# Nanobody variants against Clostridium ribose 5-phosphate isomerase

The nanobody covered a mostly helical surface of ribose 5-phosphate isomerase from Clostridium, where aliphatic and aromatic side chains lay among glutamates and basic residues. None of these binders was made or assayed, and all structures and outcomes were computed.

Target sequence: MNYFTNSKYENIIKLLCKYKGLSEYEIIKIMGDNECRYLLFLLLRKYNCIEIENLKKDFNINDYEGICNNIEEAEKKLLLNKKIRDMFFEAGEILDNIK

Starting nanobody: AVQLQASGGGFVQPGGSLRLSCAASGFDIDFDNMGWFRQAPGKEREFVSAISFKKSITYYADSVKGRFTISRDNSKNTVYLQMNSLRAEDTATYYCARLLFALPGLPITVALVDVWGQGTQVTVSS

A model of the two together, with the target as the first chain:
Amino acid sequence: MNYFTNSKYENIIKLLCKYKGLSEYEIIKIMGDNECRYLLFLLLRKYNCIEIENLKKDFNINDYEGICNNIEEAEKKLLLNKKIRDMFFEAGEILDNIK
Amino acid sequence: AVQLQASGGGFVQPGGSLRLSCAASGFDIDFDNMGWFRQAPGKEREFVSAISFKKSITYYADSVKGRFTISRDNSKNTVYLQMNSLRAEDTATYYCARLLFALPGLPITVALVDVWGQGTQVTVSS
């Protein structure tokens, strides 16, 4: 019997899609929702999933400066916005308990 | 696995210097805020220094400003703490850490740490 496990990257994407009612074919829409975008970058960094090839393919982010700018903006929201903080820590609990 | 390996501690006389190193594995420090904390016997772990990921902005506890310098070498995936003019009160176990954020004007505390390294002992005694 074989078990196929999703990468942490894929699990992050699936969780964010679930939060916003997005299908697997609509993941680019994550970038159009600021809350979802902030959570994306915070979670990708936390779980060591920042790979430029994936971000280029899935989100059309083509350079490190774009990645860094999104993380910096998200850090400020993590500090200043209780909703973002709550969602980030809730997502972390969920992701830590997968597999 | 994500690991932070601190090294470079030792025994030194007051006024002396040491350089601590923190080698990261399991992630690239390029996108992470990194820092140093310390814990003296019988005391709570306290912030020492941090360096932000994007612009390498540095932060220092008041007690170490002007004496300690944090730096990073992303090509070696390593953070350094140069400690000069050491005093007896600098005696502690020093811990490398990965931080959720590091922002100007805000206190950096243990609550911001998501990954701790193993400690390295620094003892300042005559």
């Amino acid at each position: 019997m074989n078990y196929f496990t999703n990468s942490k990257y894929e699990n992050i994407i699936k969780l964010l899609c679930k939060y916003k009612g997005l299908s697997e074919y609509e993941i680019i829409k994550i970038m159009g929702d600021n809350e979802c975008r902030y959570l994306l970058f915070l979670l990708l960094r936390k779980y060591n999933c920042i790979e430029i090839e994936n971000l280029k393919k899935d989100f059309n982010i083509n350079d490190y400066e774009g990645i860094c700018n999104n993380i910096e903006e998200a850090e400020k929201k993590l500090l200043l916005n209780k909703k973002i903080r709550d969602m980030f820590f809730e997502a972390g609990e969920i992701l830590d308990n997968i597999k | 696995a994500v690991q932070l390996q601190a090294s470079g501690g030792g025994f030194v006389q007051p006024g002396g210097s040491l350089r601590l190193s923190c080698a990261a594995s399991g992630f690239d420090i390029d996108f992470d805020n990194m820092g140093w904390f310390r814990q003296a016997p019988g005391k709570e772990r306290e912030f020492v220094s941090a360096i932000s990921f994007k612009k390498s902005i540095t932060y220092y506890a008041d007690s170490v400003k002007g004496r300690f310098t944090i730096s990073r070498d992303n090509s070696k995936n390593t953070v350094y703490l140069q400690m000069n003019s050491l005093r007896a009160e600098d005696t502690a176990t020093y811990y490398c850490a990965r931080l959720l954020f590091a922002l100007p004007g805000l206190p950096i505390t243990v609550a911001l740490v998501d990954v701790w390294g193993q400690g390295t002992q620094v003892t300042v005694s005559s």

Residues are numbered sequentially along each chain, not by an antibody scheme. The site took in the target's Arg45 and Lys46, loop residues Asn48 and Ile50, helical residues from Tyr64 to Leu79, and Phe88 and Phe89. Each variant was compared with its parent, the best design up to that point.

Variant 1. D28T replaced an aspartate in the binder's CDR1 that had no lasting contact with the target. The swap was predicted to enhance affinity and was carried forward. Thr28 did not engage the target either, so the contacts left the gain unexplained.

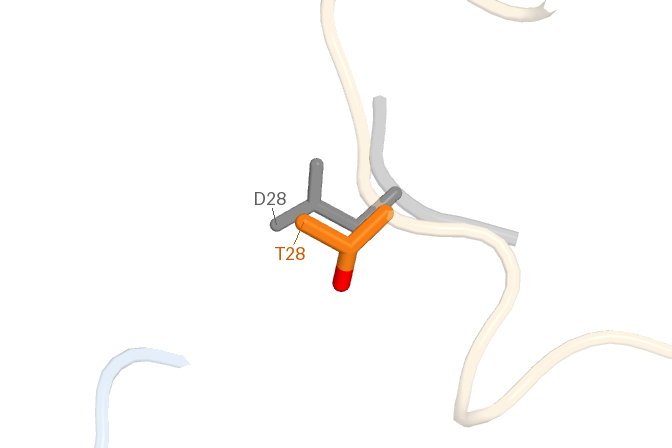
D28T, with the old side chain gray and the new one orange; target residues, blue in other close-ups, are too distant to appear. In every panel, a dashed line is a polar contact in that particular model; the text counts only contacts that most of the models share.

Variant 2. F101V shrank a CDR3 residue that lay against the target's Glu75, Leu78 and Leu79. In the prediction it appeared to boost binding, and this variant became the parent. Val101 retained only the Leu78 contact. A compact hydrophobic side chain may have fitted this helix more comfortably than a ring, even though it touched less.

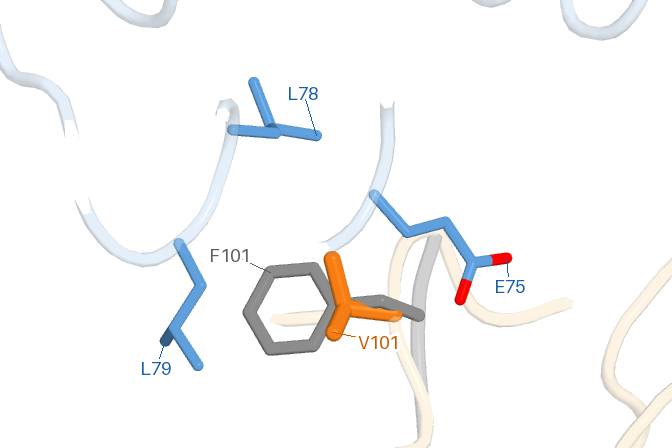
F101V beside the target's Glu75, Leu78 and Leu79.

Variant 3. F53W enlarged the CDR2 ring resting on the target's Cys68, Ile71 and Glu72. Its effect on binding was computed to be neutral, and the parent stood. Trp53 kept those contacts and hydrogen-bonded to the target's Glu75, but the binder's hydrogen bonds to target Asn69 and Asn48 disappeared. The gains and losses may have cancelled.

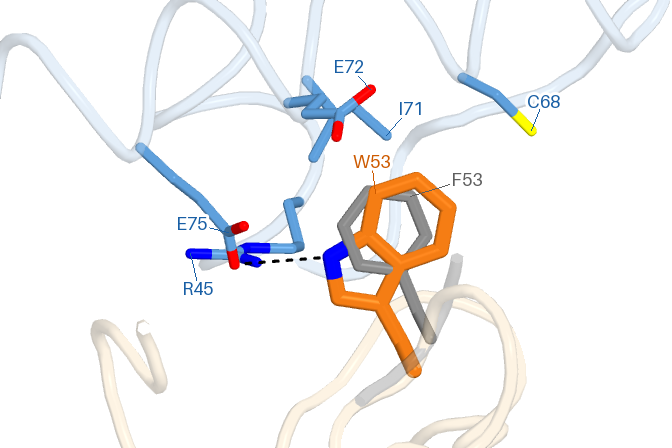
F53W with the target's Cys68, Ile71, Glu72 and Glu75.

Variant 4. F31S removed a CDR1 ring nestled among the target's Arg45, Ile50, Tyr64, Ile67, Cys68 and Ile71, at a position whose backbone also hydrogen-bonded to Arg45. The swap was predicted to reduce affinity sharply and was dropped. Ser31 touched only Arg45, without the hydrogen bond. Serine was probably too small and polar to fill this largely hydrophobic pocket.

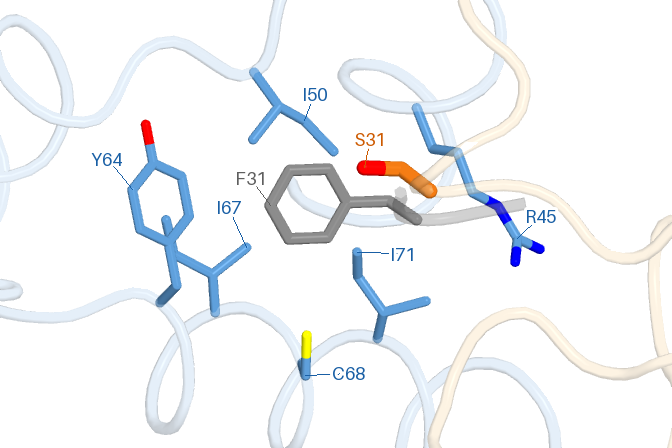
F31S among the target's Arg45, Ile50, Tyr64, Ile67, Cys68 and Ile71.

Variant 5. L100R put a charge in place of a CDR3 leucine that leaned on the target's Phe88 and Phe89 and bonded through its backbone to Arg45. In the model it appeared to compromise binding severely, so leucine stayed. Arg100 kept Arg45 and Phe89 but lost Phe88, while the binder's Arg98 and Asp114 lost their polar links to target Lys46. The aromatic patch likely offered little compensation for burying a charge.

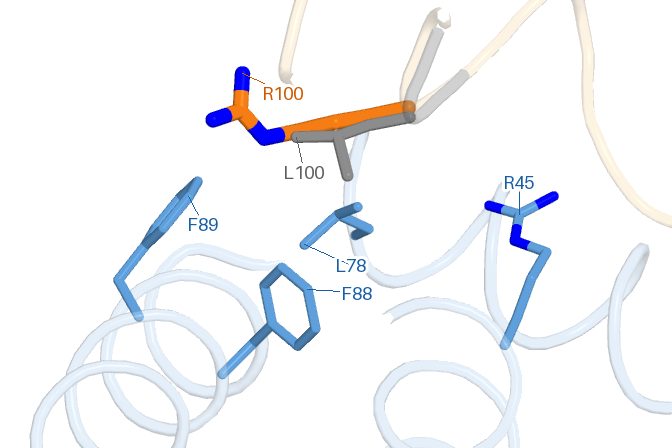
L100R near the target's Arg45, Leu78, Phe88 and Phe89.

Variant 6. F53P exchanged the CDR2 ring covering the target's Cys68, Ile71 and Glu72 for proline. The computed call on binding was unfavorable, and the parent was retained. Pro53 gave up that packing and made a backbone hydrogen bond to target Tyr64, while the binder's Lys54 no longer lay against Glu72. Lost coverage of the helix, proline's backbone constraints or both could have been responsible.

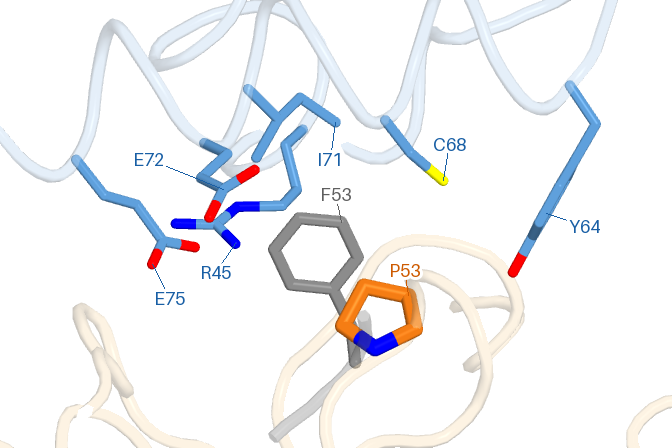
F53P with the target's Tyr64, Cys68, Ile71 and Glu72.

Variant 7. D30T removed the charge from a CDR1 position with no persistent target partner. The swap was predicted to be affinity-neutral and was not kept. Thr30 reached the target's Tyr64 and the backbone of binder Gly26 bonded to target Asn48, while binder Leu103 slipped off target Leu79. These shifts apparently amounted to little.

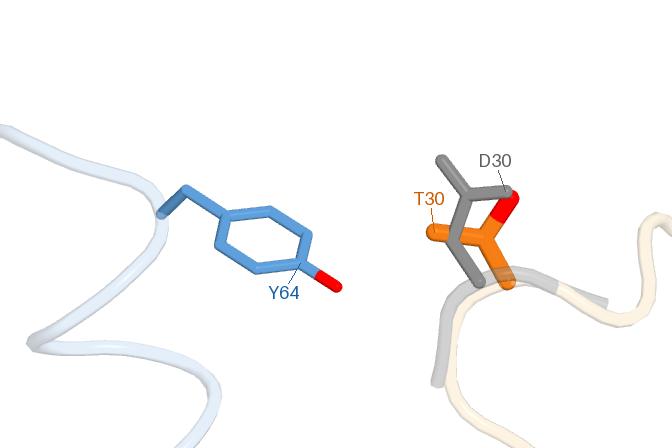
D30T beside the target's Tyr64.

Variant 8. F31N placed an amide where the CDR1 ring had filled the pocket between the target's Arg45, Ile50 and the helix bearing Tyr64. As modelled, it appeared to weaken binding, and phenylalanine remained. Asn31 touched those residues and hydrogen-bonded to Tyr64, but lost Ile67, Cys68, Ile71 and the backbone bond to Arg45. Partial occupation of the pocket may explain why it cost less than serine.

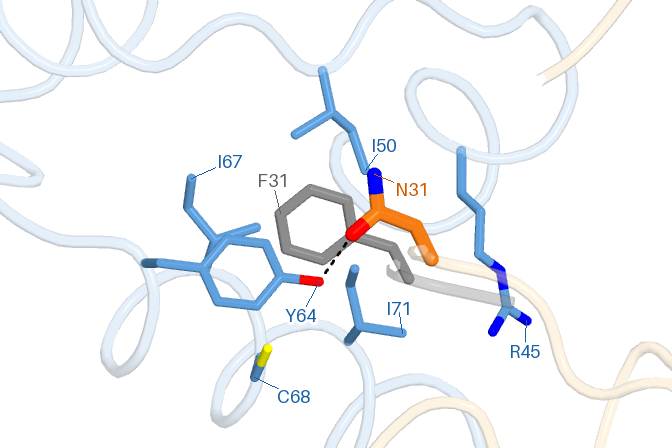
F31N among the target's Arg45, Ile50, Tyr64, Ile67, Cys68 and Ile71.

Variant 9. F31T/R98Q changed that same pocket residue along with a CDR3 arginine that hydrogen-bonded to the target's Asn48 and the backbone of its Lys46. The predicted effect on binding was strongly unfavorable, and neither swap was kept. Thr31 touched only the target's Ile50, Tyr64 and Ile71, and Gln98 found no stable partner. Losing the ring probably contributed, but the cost of each swap could not be separated.

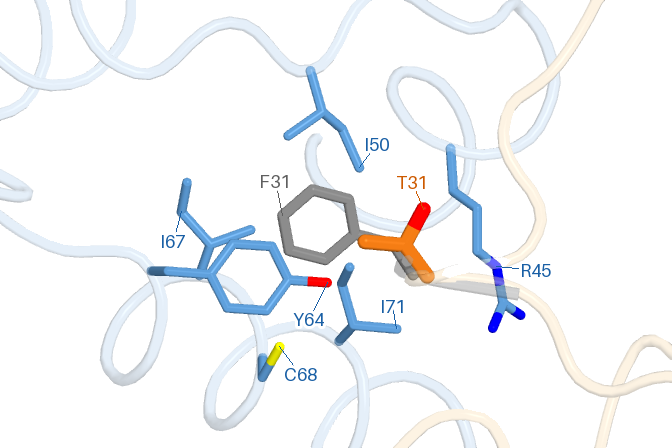
F31T with the target's Arg45, Ile50, Tyr64 and Ile71.

Variant 10. D30N replaced the CDR1 aspartate, which had no regular hold on the target, with its amide counterpart. Predicted affinity was essentially unchanged, as was the choice of parent. Asn30 formed a backbone hydrogen bond to target Tyr64, and binder Leu103 again left target Leu79. Together with D30T, this suggested a tolerant position at the edge of the interface.

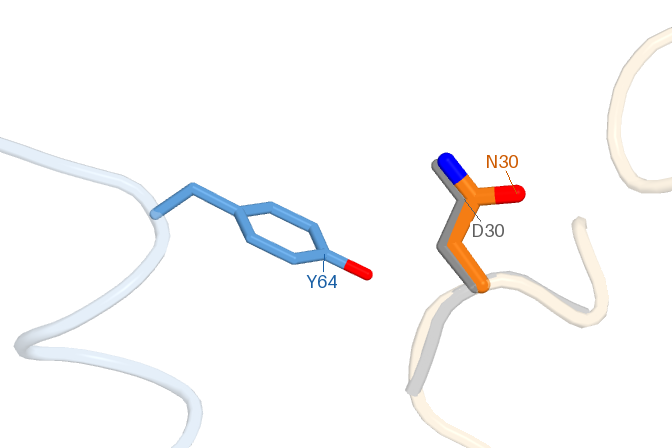
D30N beside the target's Tyr64.

Variant 11. F31Y added a hydroxyl to the CDR1 ring in the pocket around the target's Ile50, Tyr64 and Ile71. In the computation it appeared neutral for binding, so the parent stood. Tyr31 reproduced all of phenylalanine's contacts, including the backbone bond to target Arg45, although CDR3 lost some packing on target Leu78 and Leu79. The ring seemed to be what the pocket needed, with room for a hydroxyl.

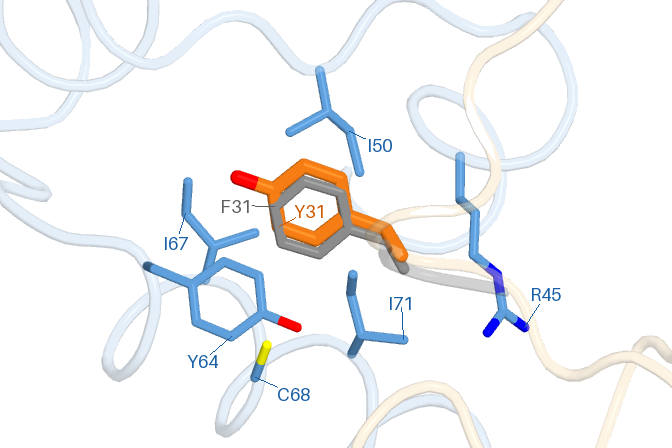
F31Y among the target's Arg45, Ile50, Tyr64, Ile67, Cys68 and Ile71.

Variant 12. L103Q/D114W altered a CDR3 leucine touching the target's Lys76 and Leu79 and a CDR3 aspartate salt-bridged to its Lys46. The modelled effect on binding was unfavorable, and the pair was set aside. Gln103 kept leucine's partners. Trp114 lay against Lys46 without the salt bridge, and binder Arg98 lost its bond to that lysine's backbone. Disruption around Lys46 was a plausible cause, though neither swap was tried alone.

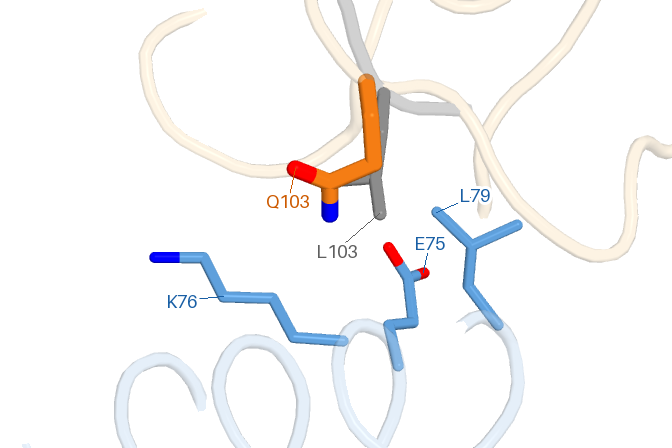
L103Q near the target's Glu75, Lys76 and Leu79.

Variant 13. N33W introduced a bulky ring at a CDR1 asparagine that hydrogen-bonded to the target's Glu75. The swap was predicted to be strongly affinity-reducing and was discarded. The complex could not be modelled reliably, which left the new contacts unknown. Crowding by tryptophan was only a possible explanation.

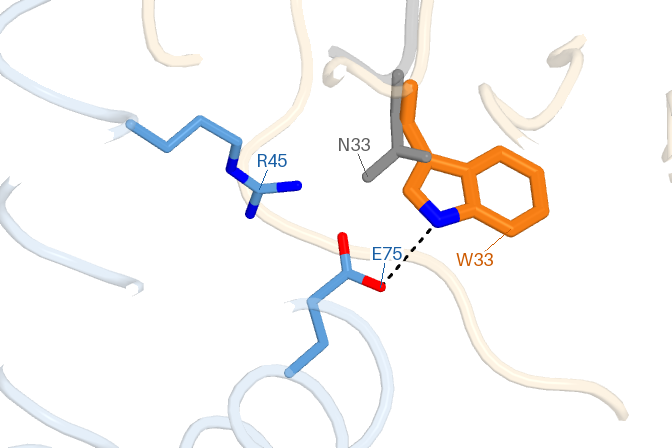
N33W with the target's Arg45 and Glu75.

Variant 14. N33R exchanged the same asparagine, partner to the target's Glu75, for a long, positive side chain. In the prediction it appeared to compromise binding, and asparagine stayed. Arg33 formed a salt bridge with Glu75 but also approached the target's Arg45, and binder Leu106 lost target Leu79. Repulsion between the arginines, or the added bulk, may have outweighed the new charge pair.

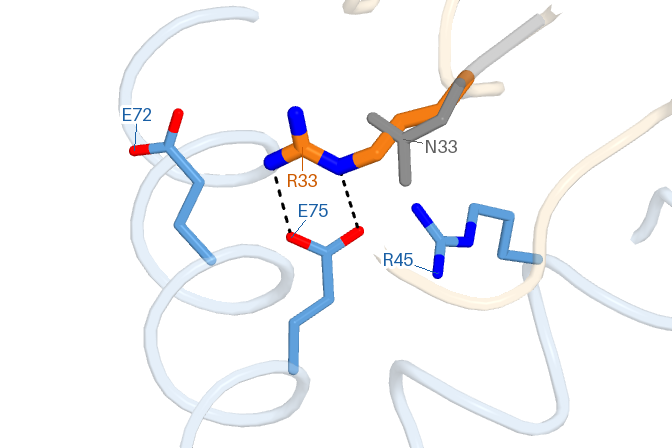
N33R with the target's Arg45, Glu72 and Glu75.

Variant 15. K54R/L106V changed a CDR2 lysine, hydrogen-bonded to the target's Asn69 and salt-bridged to its Glu72, and a CDR3 leucine resting on its Leu79. The computed call on binding was favorable, and both swaps entered the parent. Arg54 kept lysine's partners, added a salt bridge to target Glu65 and lay against Cys68, while Val106 still touched Leu79. Arginine's ability to span the glutamates was a plausible reason, but the valine may also have contributed.

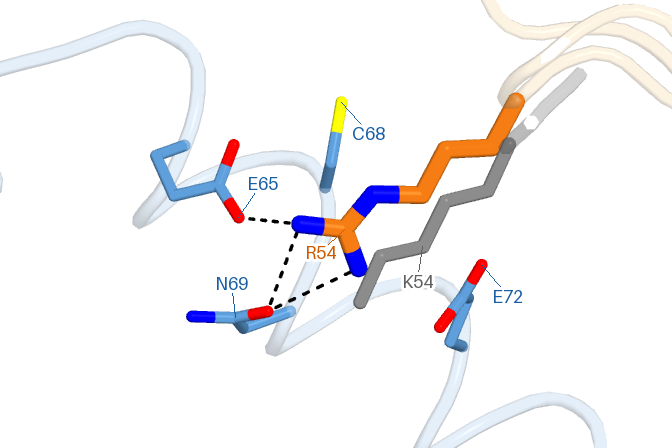
K54R beside the target's Glu65, Cys68, Asn69 and Glu72.

Variant 16. F31Q/L103H replaced the CDR1 ring in the pocket beside the target's Arg45 and the CDR3 leucine that now touched only its Lys76. The pair was predicted to lower affinity greatly, and the parent was retained. Gln31 preserved the backbone bond to Arg45 but packed only against target Ile50, while His103 shifted to target Leu79. An underfilled pocket would agree with the earlier results at binder position 31, though histidine's share was unknown.

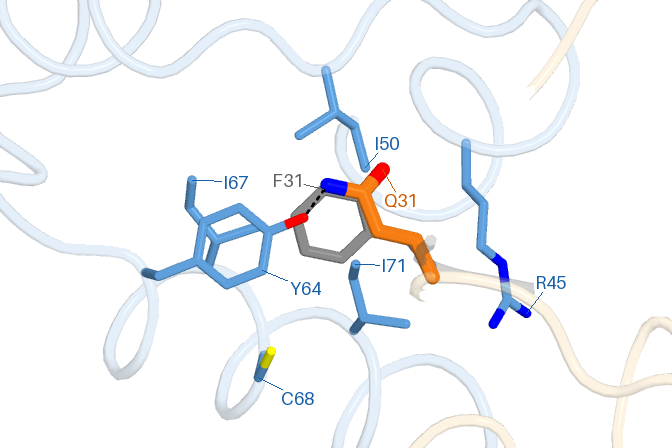
F31Q among the target's Arg45, Ile50, Tyr64, Ile67, Cys68 and Ile71.

The best design overall was variant 15, carrying D28T/K54R/F101V/L106V. It was predicted to bind far better than the starting nanobody, and its interface was modelled with confidence.

Final nanobody: AVQLQASGGGFVQPGGSLRLSCAASGFTIDFDNMGWFRQAPGKEREFVSAISFRKSITYYADSVKGRFTISRDNSKNTVYLQMNSLRAEDTATYYCARLLVALPGVPITVALVDVWGQGTQVTVSS

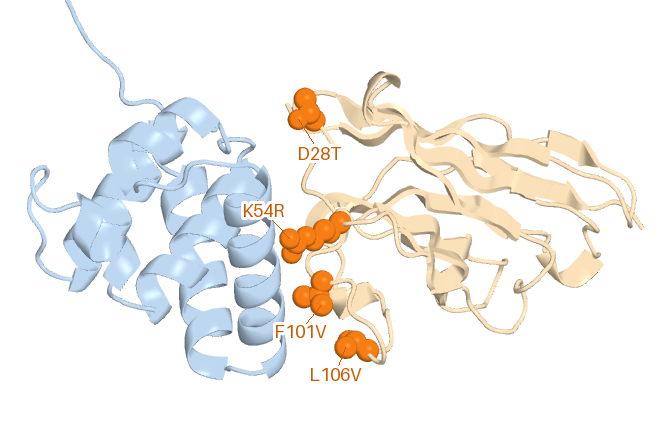
The final complex, with the target pale blue, the binder pale orange and side chains that differ from the start shown as orange spheres.

The predictions favored a binder with phenylalanine or tyrosine at position 31, filling the pocket lined by the target's Ile50, Tyr64, Ile67 and Ile71. They also favored an aromatic ring at 53 against the target's Cys68 and Ile71, and leucine over arginine at 100 against its Phe88 and Phe89. At binder position 101, valine did better than phenylalanine. Threonine was preferred to aspartate at 28 for no visible reason, and position 30 accepted each small polar residue tried.

Around that core, the predictions favored the binder's Asn33 facing the target's Glu75. With support only from paired swaps, they also favored the binder's Arg54 between target Glu65 and Glu72, its Val106 on target Leu79, and its Arg98 and Asp114 beside target Lys46. The binder changes to avoid were nonaromatic polar residues at 31, large side chains at 33, proline at 53 and a positive charge at 100, even where they brought a new hydrogen bond or salt bridge.